Researcher: What is the target, and where does the binder sit on it?

Modeller: It is a rhodanese-related sulfurtransferase from Actinomycetes. The site is mostly loops with some helical residues, and a 77-residue minibinder lays two helices against it. All structures and outcomes here come from computation, not experiment.

Researcher: The target sequence is: MSYAGDLAPATAWDHIAAGAVLVDVRTEGEWTHIGVPDTSALNTEPVFIQWNLANGSNNPQFLAELLQAVPTEKSLVVLCRSGARSIAAATAATAAGYTAYNVLEGFEGEPDRYGDRVVNGWKNRKLPWR

The starting binder is: MSREERLKKFIEEVLHQLQAILDESEELGMYLAKALSEGGVTAEEVVEKVRAYTNSIIASIEEILRLIEEYEEEERQ

In silico complex, binder last:
Amino acid sequence: MSYAGDLAPATAWDHIAAGAVLVDVRTEGEWTHIGVPDTSALNTEPVFIQWNLANGSNNPQFLAELLQAVPTEKSLVVLCRSGARSIAAATAATAAGYTAYNVLEGFEGEPDRYGDRVVNGWKNRKLPWR
Amino acid sequence: MSREERLKKFIEEVLHQLQAILDESEELGMYLAKALSEGGVTAEEVVEKVRAYTNSIIASIEEILRLIEEYEEEERQ
Repeated sequence: MSYAGDLAPATAWDHIAAGAVLVDVRTEGEWTHIGVPDTSALNTEPVFIQWNLANGSNNPQFLAELLQAVPTEKSLVVLCRSGARSIAAATAATAAGYTAYNVLEGFEGEPDRYGDRVVNGWKNRKLPWR
Repeated sequence: MSREERLKKFIEEVLHQLQAILDESEELGMYLAKALSEGGVTAEEVVEKVRAYTNSIIASIEEILRLIEEYEEEERQ
């Protein structure tokens, strides 16, 4: 089993409300320049751990950082920009013993025909963010 | 802003755009690999997806060029 499954953004929100930990695996640059999910209404904070580093290489500390931040008995809801990196991260987390879901569409969703990310994703679906 | 601070900011902004280009390439590659392995897509759908990601990459490149021009103008002050 590669990972636990895909969740639409609203379903991911419900899982977080039920105790799952949101793990944002985008880069620090994306957190700074684009914004981040805001789960304060659910009295929890996302965990931020880069899947890939700024230079594009995979973060060799990803699993070590995840294990330090989140107990393995917690379910994970893994988020990236549009879903690709979060599938890889959820797969790695599953191999380490987590139950890990991928958030479909990610934070910004897919680009439209003009290259603009205004179609889907956490932000465009109006889930809280800052 | 000091010269050192301006250079650092420029480097960070360019790195952000390079990260976006890398991520867009990975996303498109995964879409294409899935399309090849699973089928179920039309040629029109594939072309439109390639166009979307290409335009997004172009936007990132154009932003880098703007950042270069902006940095060079500030150096001339």

In which direction does E27->K push binding?

Modeller: Downward, in the prediction. E27, on the binder's first helix, forms salt bridges with target R81 and R117 and a hydrogen bond with S82. The lysine candidate cannot be placed reliably, plausibly because those arginines repel it.

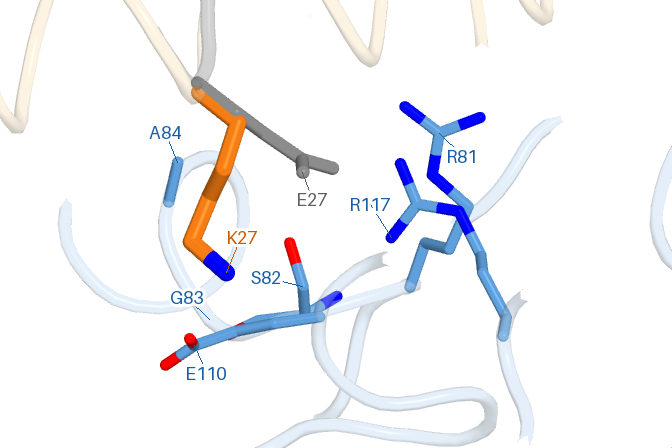
E27->K, laid onto the earlier design's pose near target R81, S82 and R117, with the old side chain gray, the new one orange and target residues blue. Here and below, any dashes link polar atoms that lie close in one sampled model; the text counts only contacts that most of the models share.

Researcher: How's binding affected by M30->L?

Modeller: It isn't, really, as modelled. Methionine, on the first helix, rests against target A84, while leucine only grazes it. That contact seems to tolerate loosening, and M30 stays.

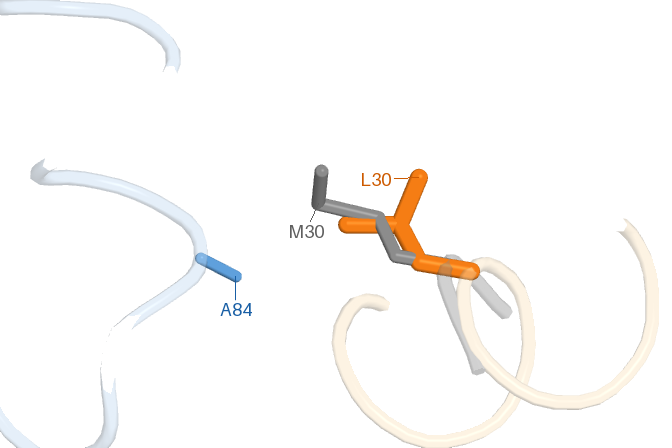
M30->L beside target A84.

Researcher: With Q19->Y, is binding tightened or loosened?

Modeller: Seemingly neither, by the prediction. On the first helix, glutamine hydrogen-bonds to target T27 and touches A54. Tyrosine leaves T27, bonds to the backbone of A54 and N55, and reaches G56. The trade appears even, so Q19 stays.

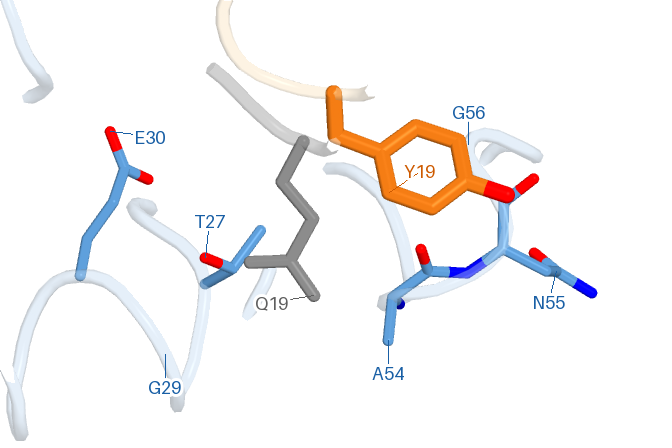
Q19->Y with target T27, A54, N55 and G56.

Researcher: Is D23->R expected to enhance or reduce affinity?

Modeller: It is expected to reduce it. The first-helix aspartate pairs with target R85, although it also lies near the negative E30. With arginine, no dependable binding arrangement emerges, which suggests that complementing R85 matters more than complementing E30.

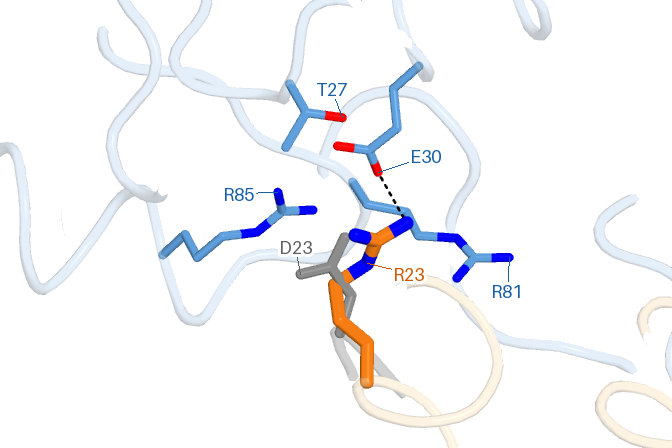
D23->R among target T27, E30, R81 and R85.

Researcher: Is the Q19->H candidate a better binder than the running best?

Modeller: No, they're predicted to be on par. Histidine gives up target T27 but stays against A54 and hydrogen-bonds to its backbone, apparently another even exchange.

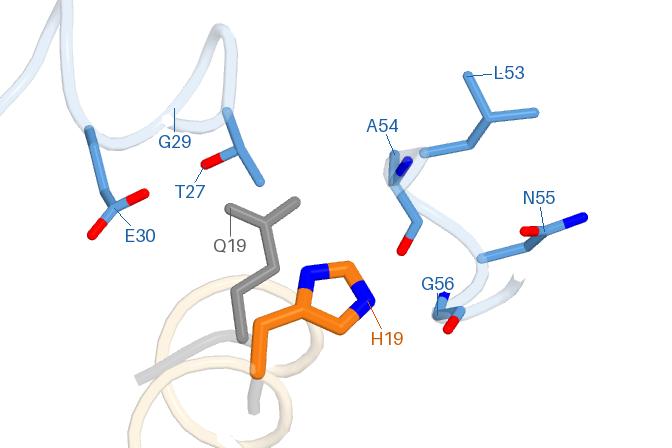
Q19->H near target T27 and A54.

Researcher: Which way does R51->Y push binding?

Modeller: Downward, as computed. R51, on the binder's second helix, sits near target R113, so removing its charge might seem helpful. Yet the tyrosine candidate's placement is uncertain, and the contacts don't explain why.

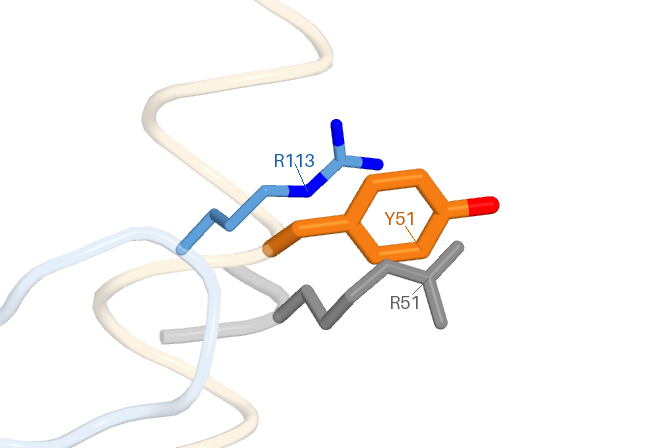
R51->Y beside target R113.

Researcher: How's binding affected by E24->D?

Modeller: Positively, and by a large predicted margin. Both acids bridge from the first helix to target R81 and R117, so the shorter one may simply fit better. Elsewhere, binder D23 stops packing against target R85, and target R113 loses both its salt bridge to binder E48 and its closeness to the like-charged R51. This candidate becomes the running best.

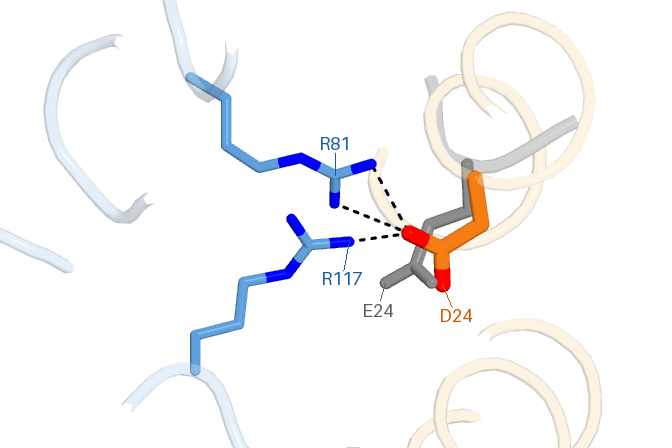
E24->D with target R81 and R117.

Researcher: Does H16->Y tighten or loosen binding?

Modeller: It loosens it, by the look of the model. The first-helix histidine lies against target E30, H33 and I34, and tyrosine loses H33. Despite some new packing nearby, binder D24 and E27 also lose their salt bridges to target R81, so the larger ring may shift the helix.

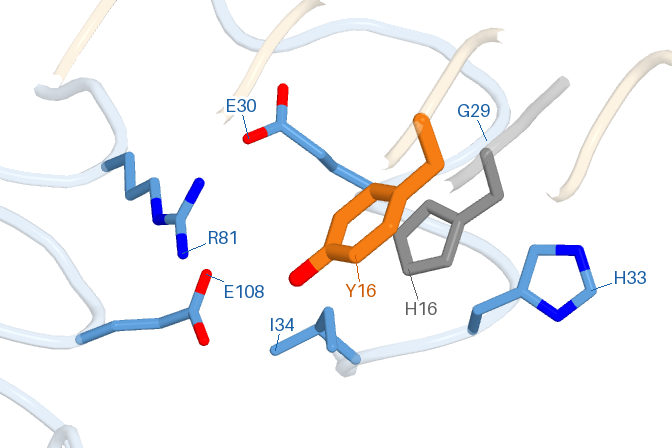
H16->Y with target E30, H33, I34 and R81.

Researcher: Is A59->K expected to be affinity-enhancing or affinity-reducing?

Modeller: Expected to be enhancing. Alanine, on the second helix, has no lasting contact. Lysine lies along target G115 and forms a salt bridge with D116, which probably outweighs binder S56 losing touch with G115. K59 is carried forward alongside D24.

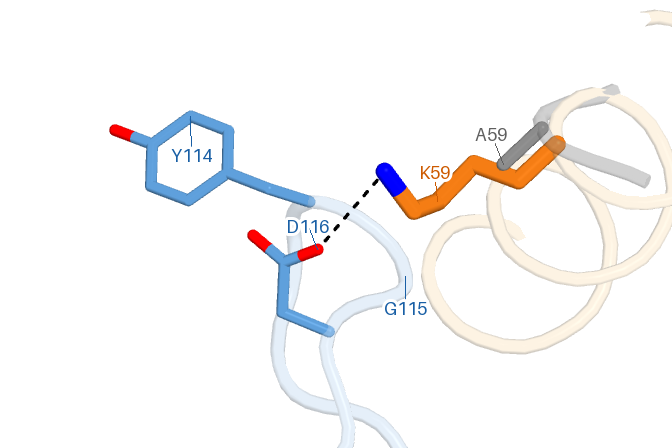
A59->K near target Y114, G115 and D116.

Researcher: Does the A20->L candidate bind better than the running best?

Modeller: Yes, it's predicted to be the better binder. This first-helix position keeps its backbone hydrogen bond to target R81, while leucine adds packing against E30 and R81, probably filling space that alanine leaves open. R81 also swaps a salt bridge from binder E27 to D23. L20 joins the running best.

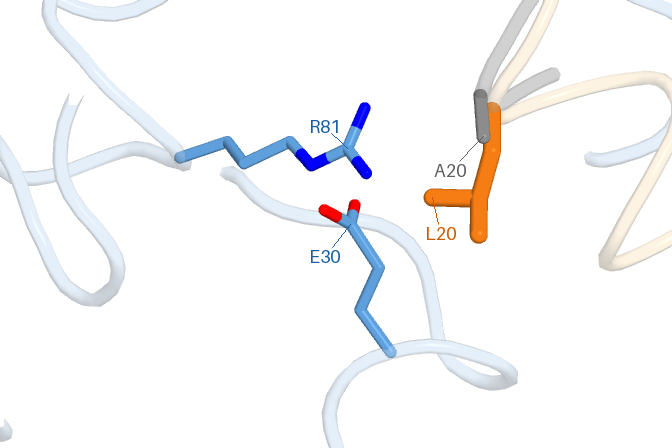
A20->L with target E30 and R81.

Researcher: In which direction does S56->E move binding?

Modeller: Downward, the prediction says. Serine, on the second helix, touches target P111. Glutamate keeps that, reaches G115 and forms salt bridges with R81 and R117, but binder L20 loses its packing and backbone bond to R81. The new acid may draw that arginine from a better arrangement.

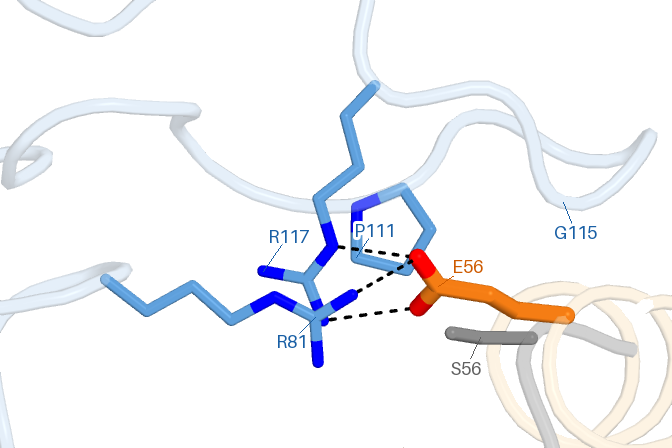
S56->E among target R81, P111, G115 and R117.

Researcher: What does L22->A do to binding?

Modeller: Very little, as modelled. This first-helix leucine only brushes target G56, and alanine makes no sustained contact, so there seems little to lose. Binder R51 comes to rest on target R113, but L22 stays.

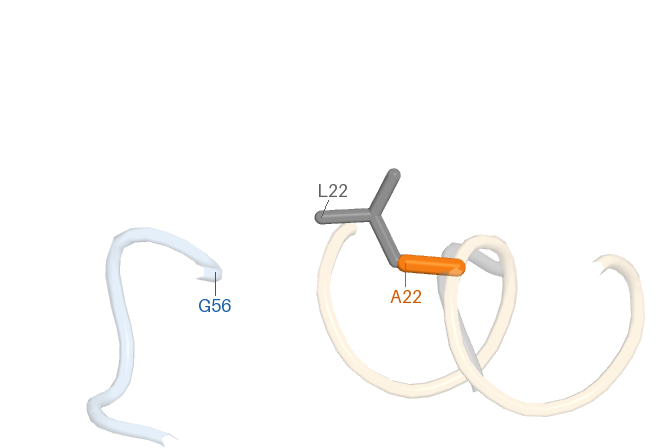
L22->A beside target G56.

Researcher: With D23->R on the present running best, is binding tightened or loosened?

Modeller: Greatly loosened, going by the prediction. Aspartate now pairs with both target R81 and R85. Arginine still touches R85, but forfeits those salt bridges and sets like charges together. Binder L20 also loses its backbone bond to R81. Charge reversal is the likely problem in both backgrounds.

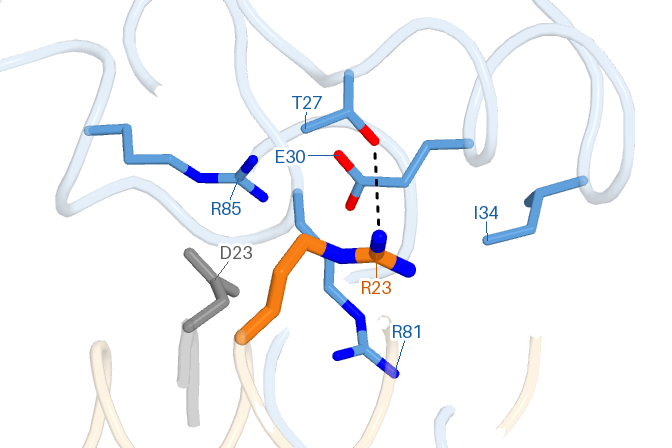
D23->R with target E30, R81 and R85.

Researcher: Should D24->S enhance or reduce affinity?

Modeller: It is expected to reduce it. Serine still reaches target R81 and R117, but hydrogen bonds replace the salt bridges. Taken with the glutamate result, this suggests the position needs both short length and negative charge.

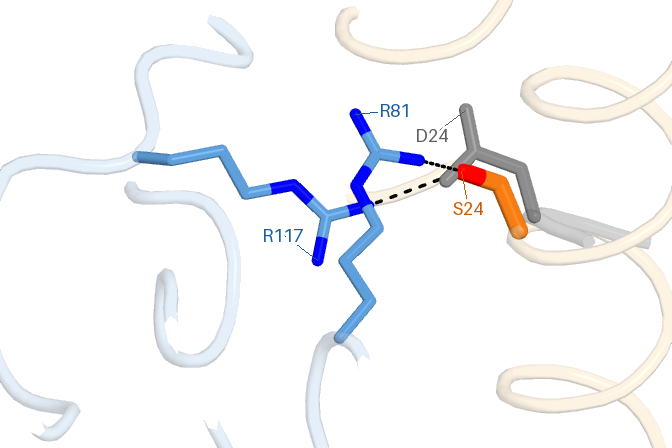
D24->S with target R81 and R117.

Researcher: Is the L20->V version a better binder than the running best?

Modeller: No, it's predicted to be far poorer. Valine retains the contacts with target R81 but misses E30. Binder H16 also parts from target G29, and binder D23 loses its salt bridge to R81. Valine probably lacks the reach, and its branching near the backbone suits a helix less than leucine or alanine does.

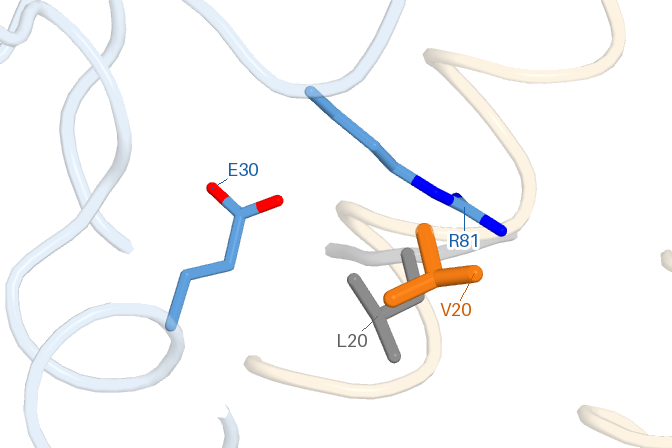
L20->V near target E30 and R81.

Researcher: Where does E13->R push binding?

Modeller: Nowhere; predicted binding stays put. On the first helix, glutamate hardly meets target H33, whereas arginine lies against it, and binder R51 settles on target R113. The added contact brings no clear benefit, so E13 stays.

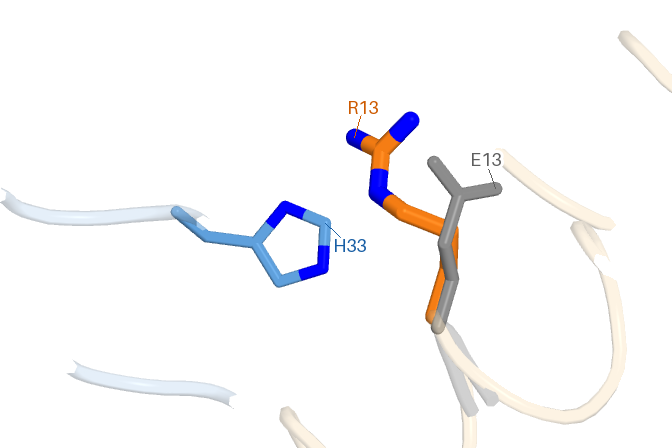
E13->R beside target H33.

Researcher: How's binding affected by Q19->M?

Modeller: It isn't appreciably, as computed. In the running best, glutamine simply rests on target T27. Methionine keeps that and adds A54, while binder R51 again meets target R113. This position seems broadly tolerant, and Q19 is retained.

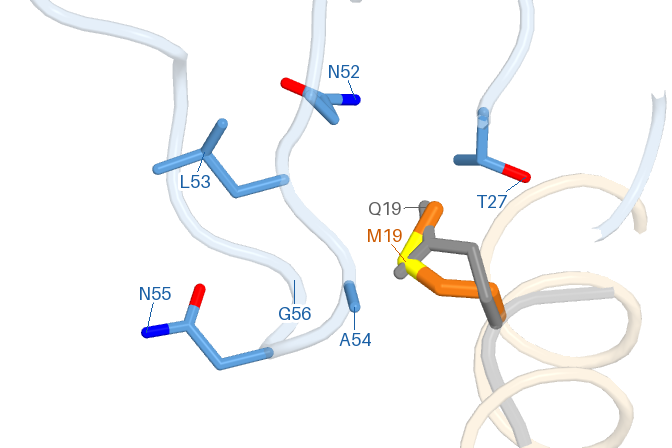
Q19->M near target T27 and A54.

Researcher: Which design comes out best overall?

Modeller: The one carrying A20->L/E24->D/A59->K. It is predicted to bind far better than the start, with a confidently modelled interface. Its sequence is: MSREERLKKFIEEVLHQLQLILDDSEELGMYLAKALSEGGVTAEEVVEKVRAYTNSIIKSIEEILRLIEEYEEEERQ

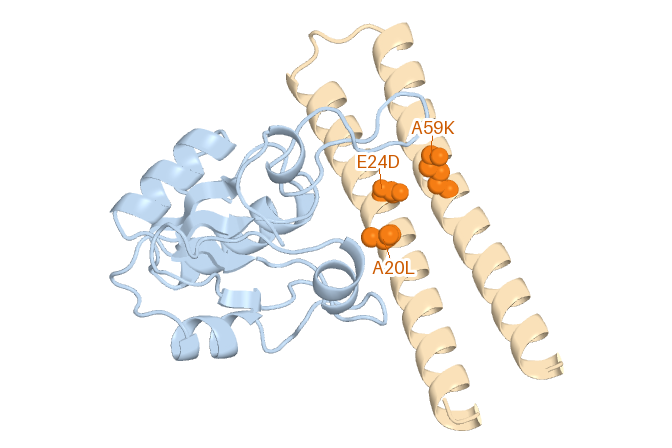
The whole final complex, with the target pale blue, the binder pale orange and the side chains from A20->L/E24->D/A59->K as orange spheres.

Researcher: What does this target want from a binder?

Modeller: The predictions favor well-placed acids on the first helix, facing the target's arginines: binder D23 with R81 and R85, a short D24 with R81 and R117, and E27 with R117 and S82. Beside them, they favor leucine at binder position 20, reaching target E30 and R81, and histidine over tyrosine at 16, against target G29, E30 and H33.

On the second helix, they favor lysine at 59 for target D116 and a small serine over glutamate at 56. Binder K49 pairs with target E110, binder A52 and Y53 cover target P111, and binder N55 meets target R113 and Y114, though no mutation tests these.

Binder positions 13, 19, 22 and 30 tolerate the substitutions tried. The predictions argue against positive charge at 23 or 27, a longer or neutral residue at 24, valine at 20 and tyrosine at 51, and against adding salt bridges that disturb the existing contacts around target R81.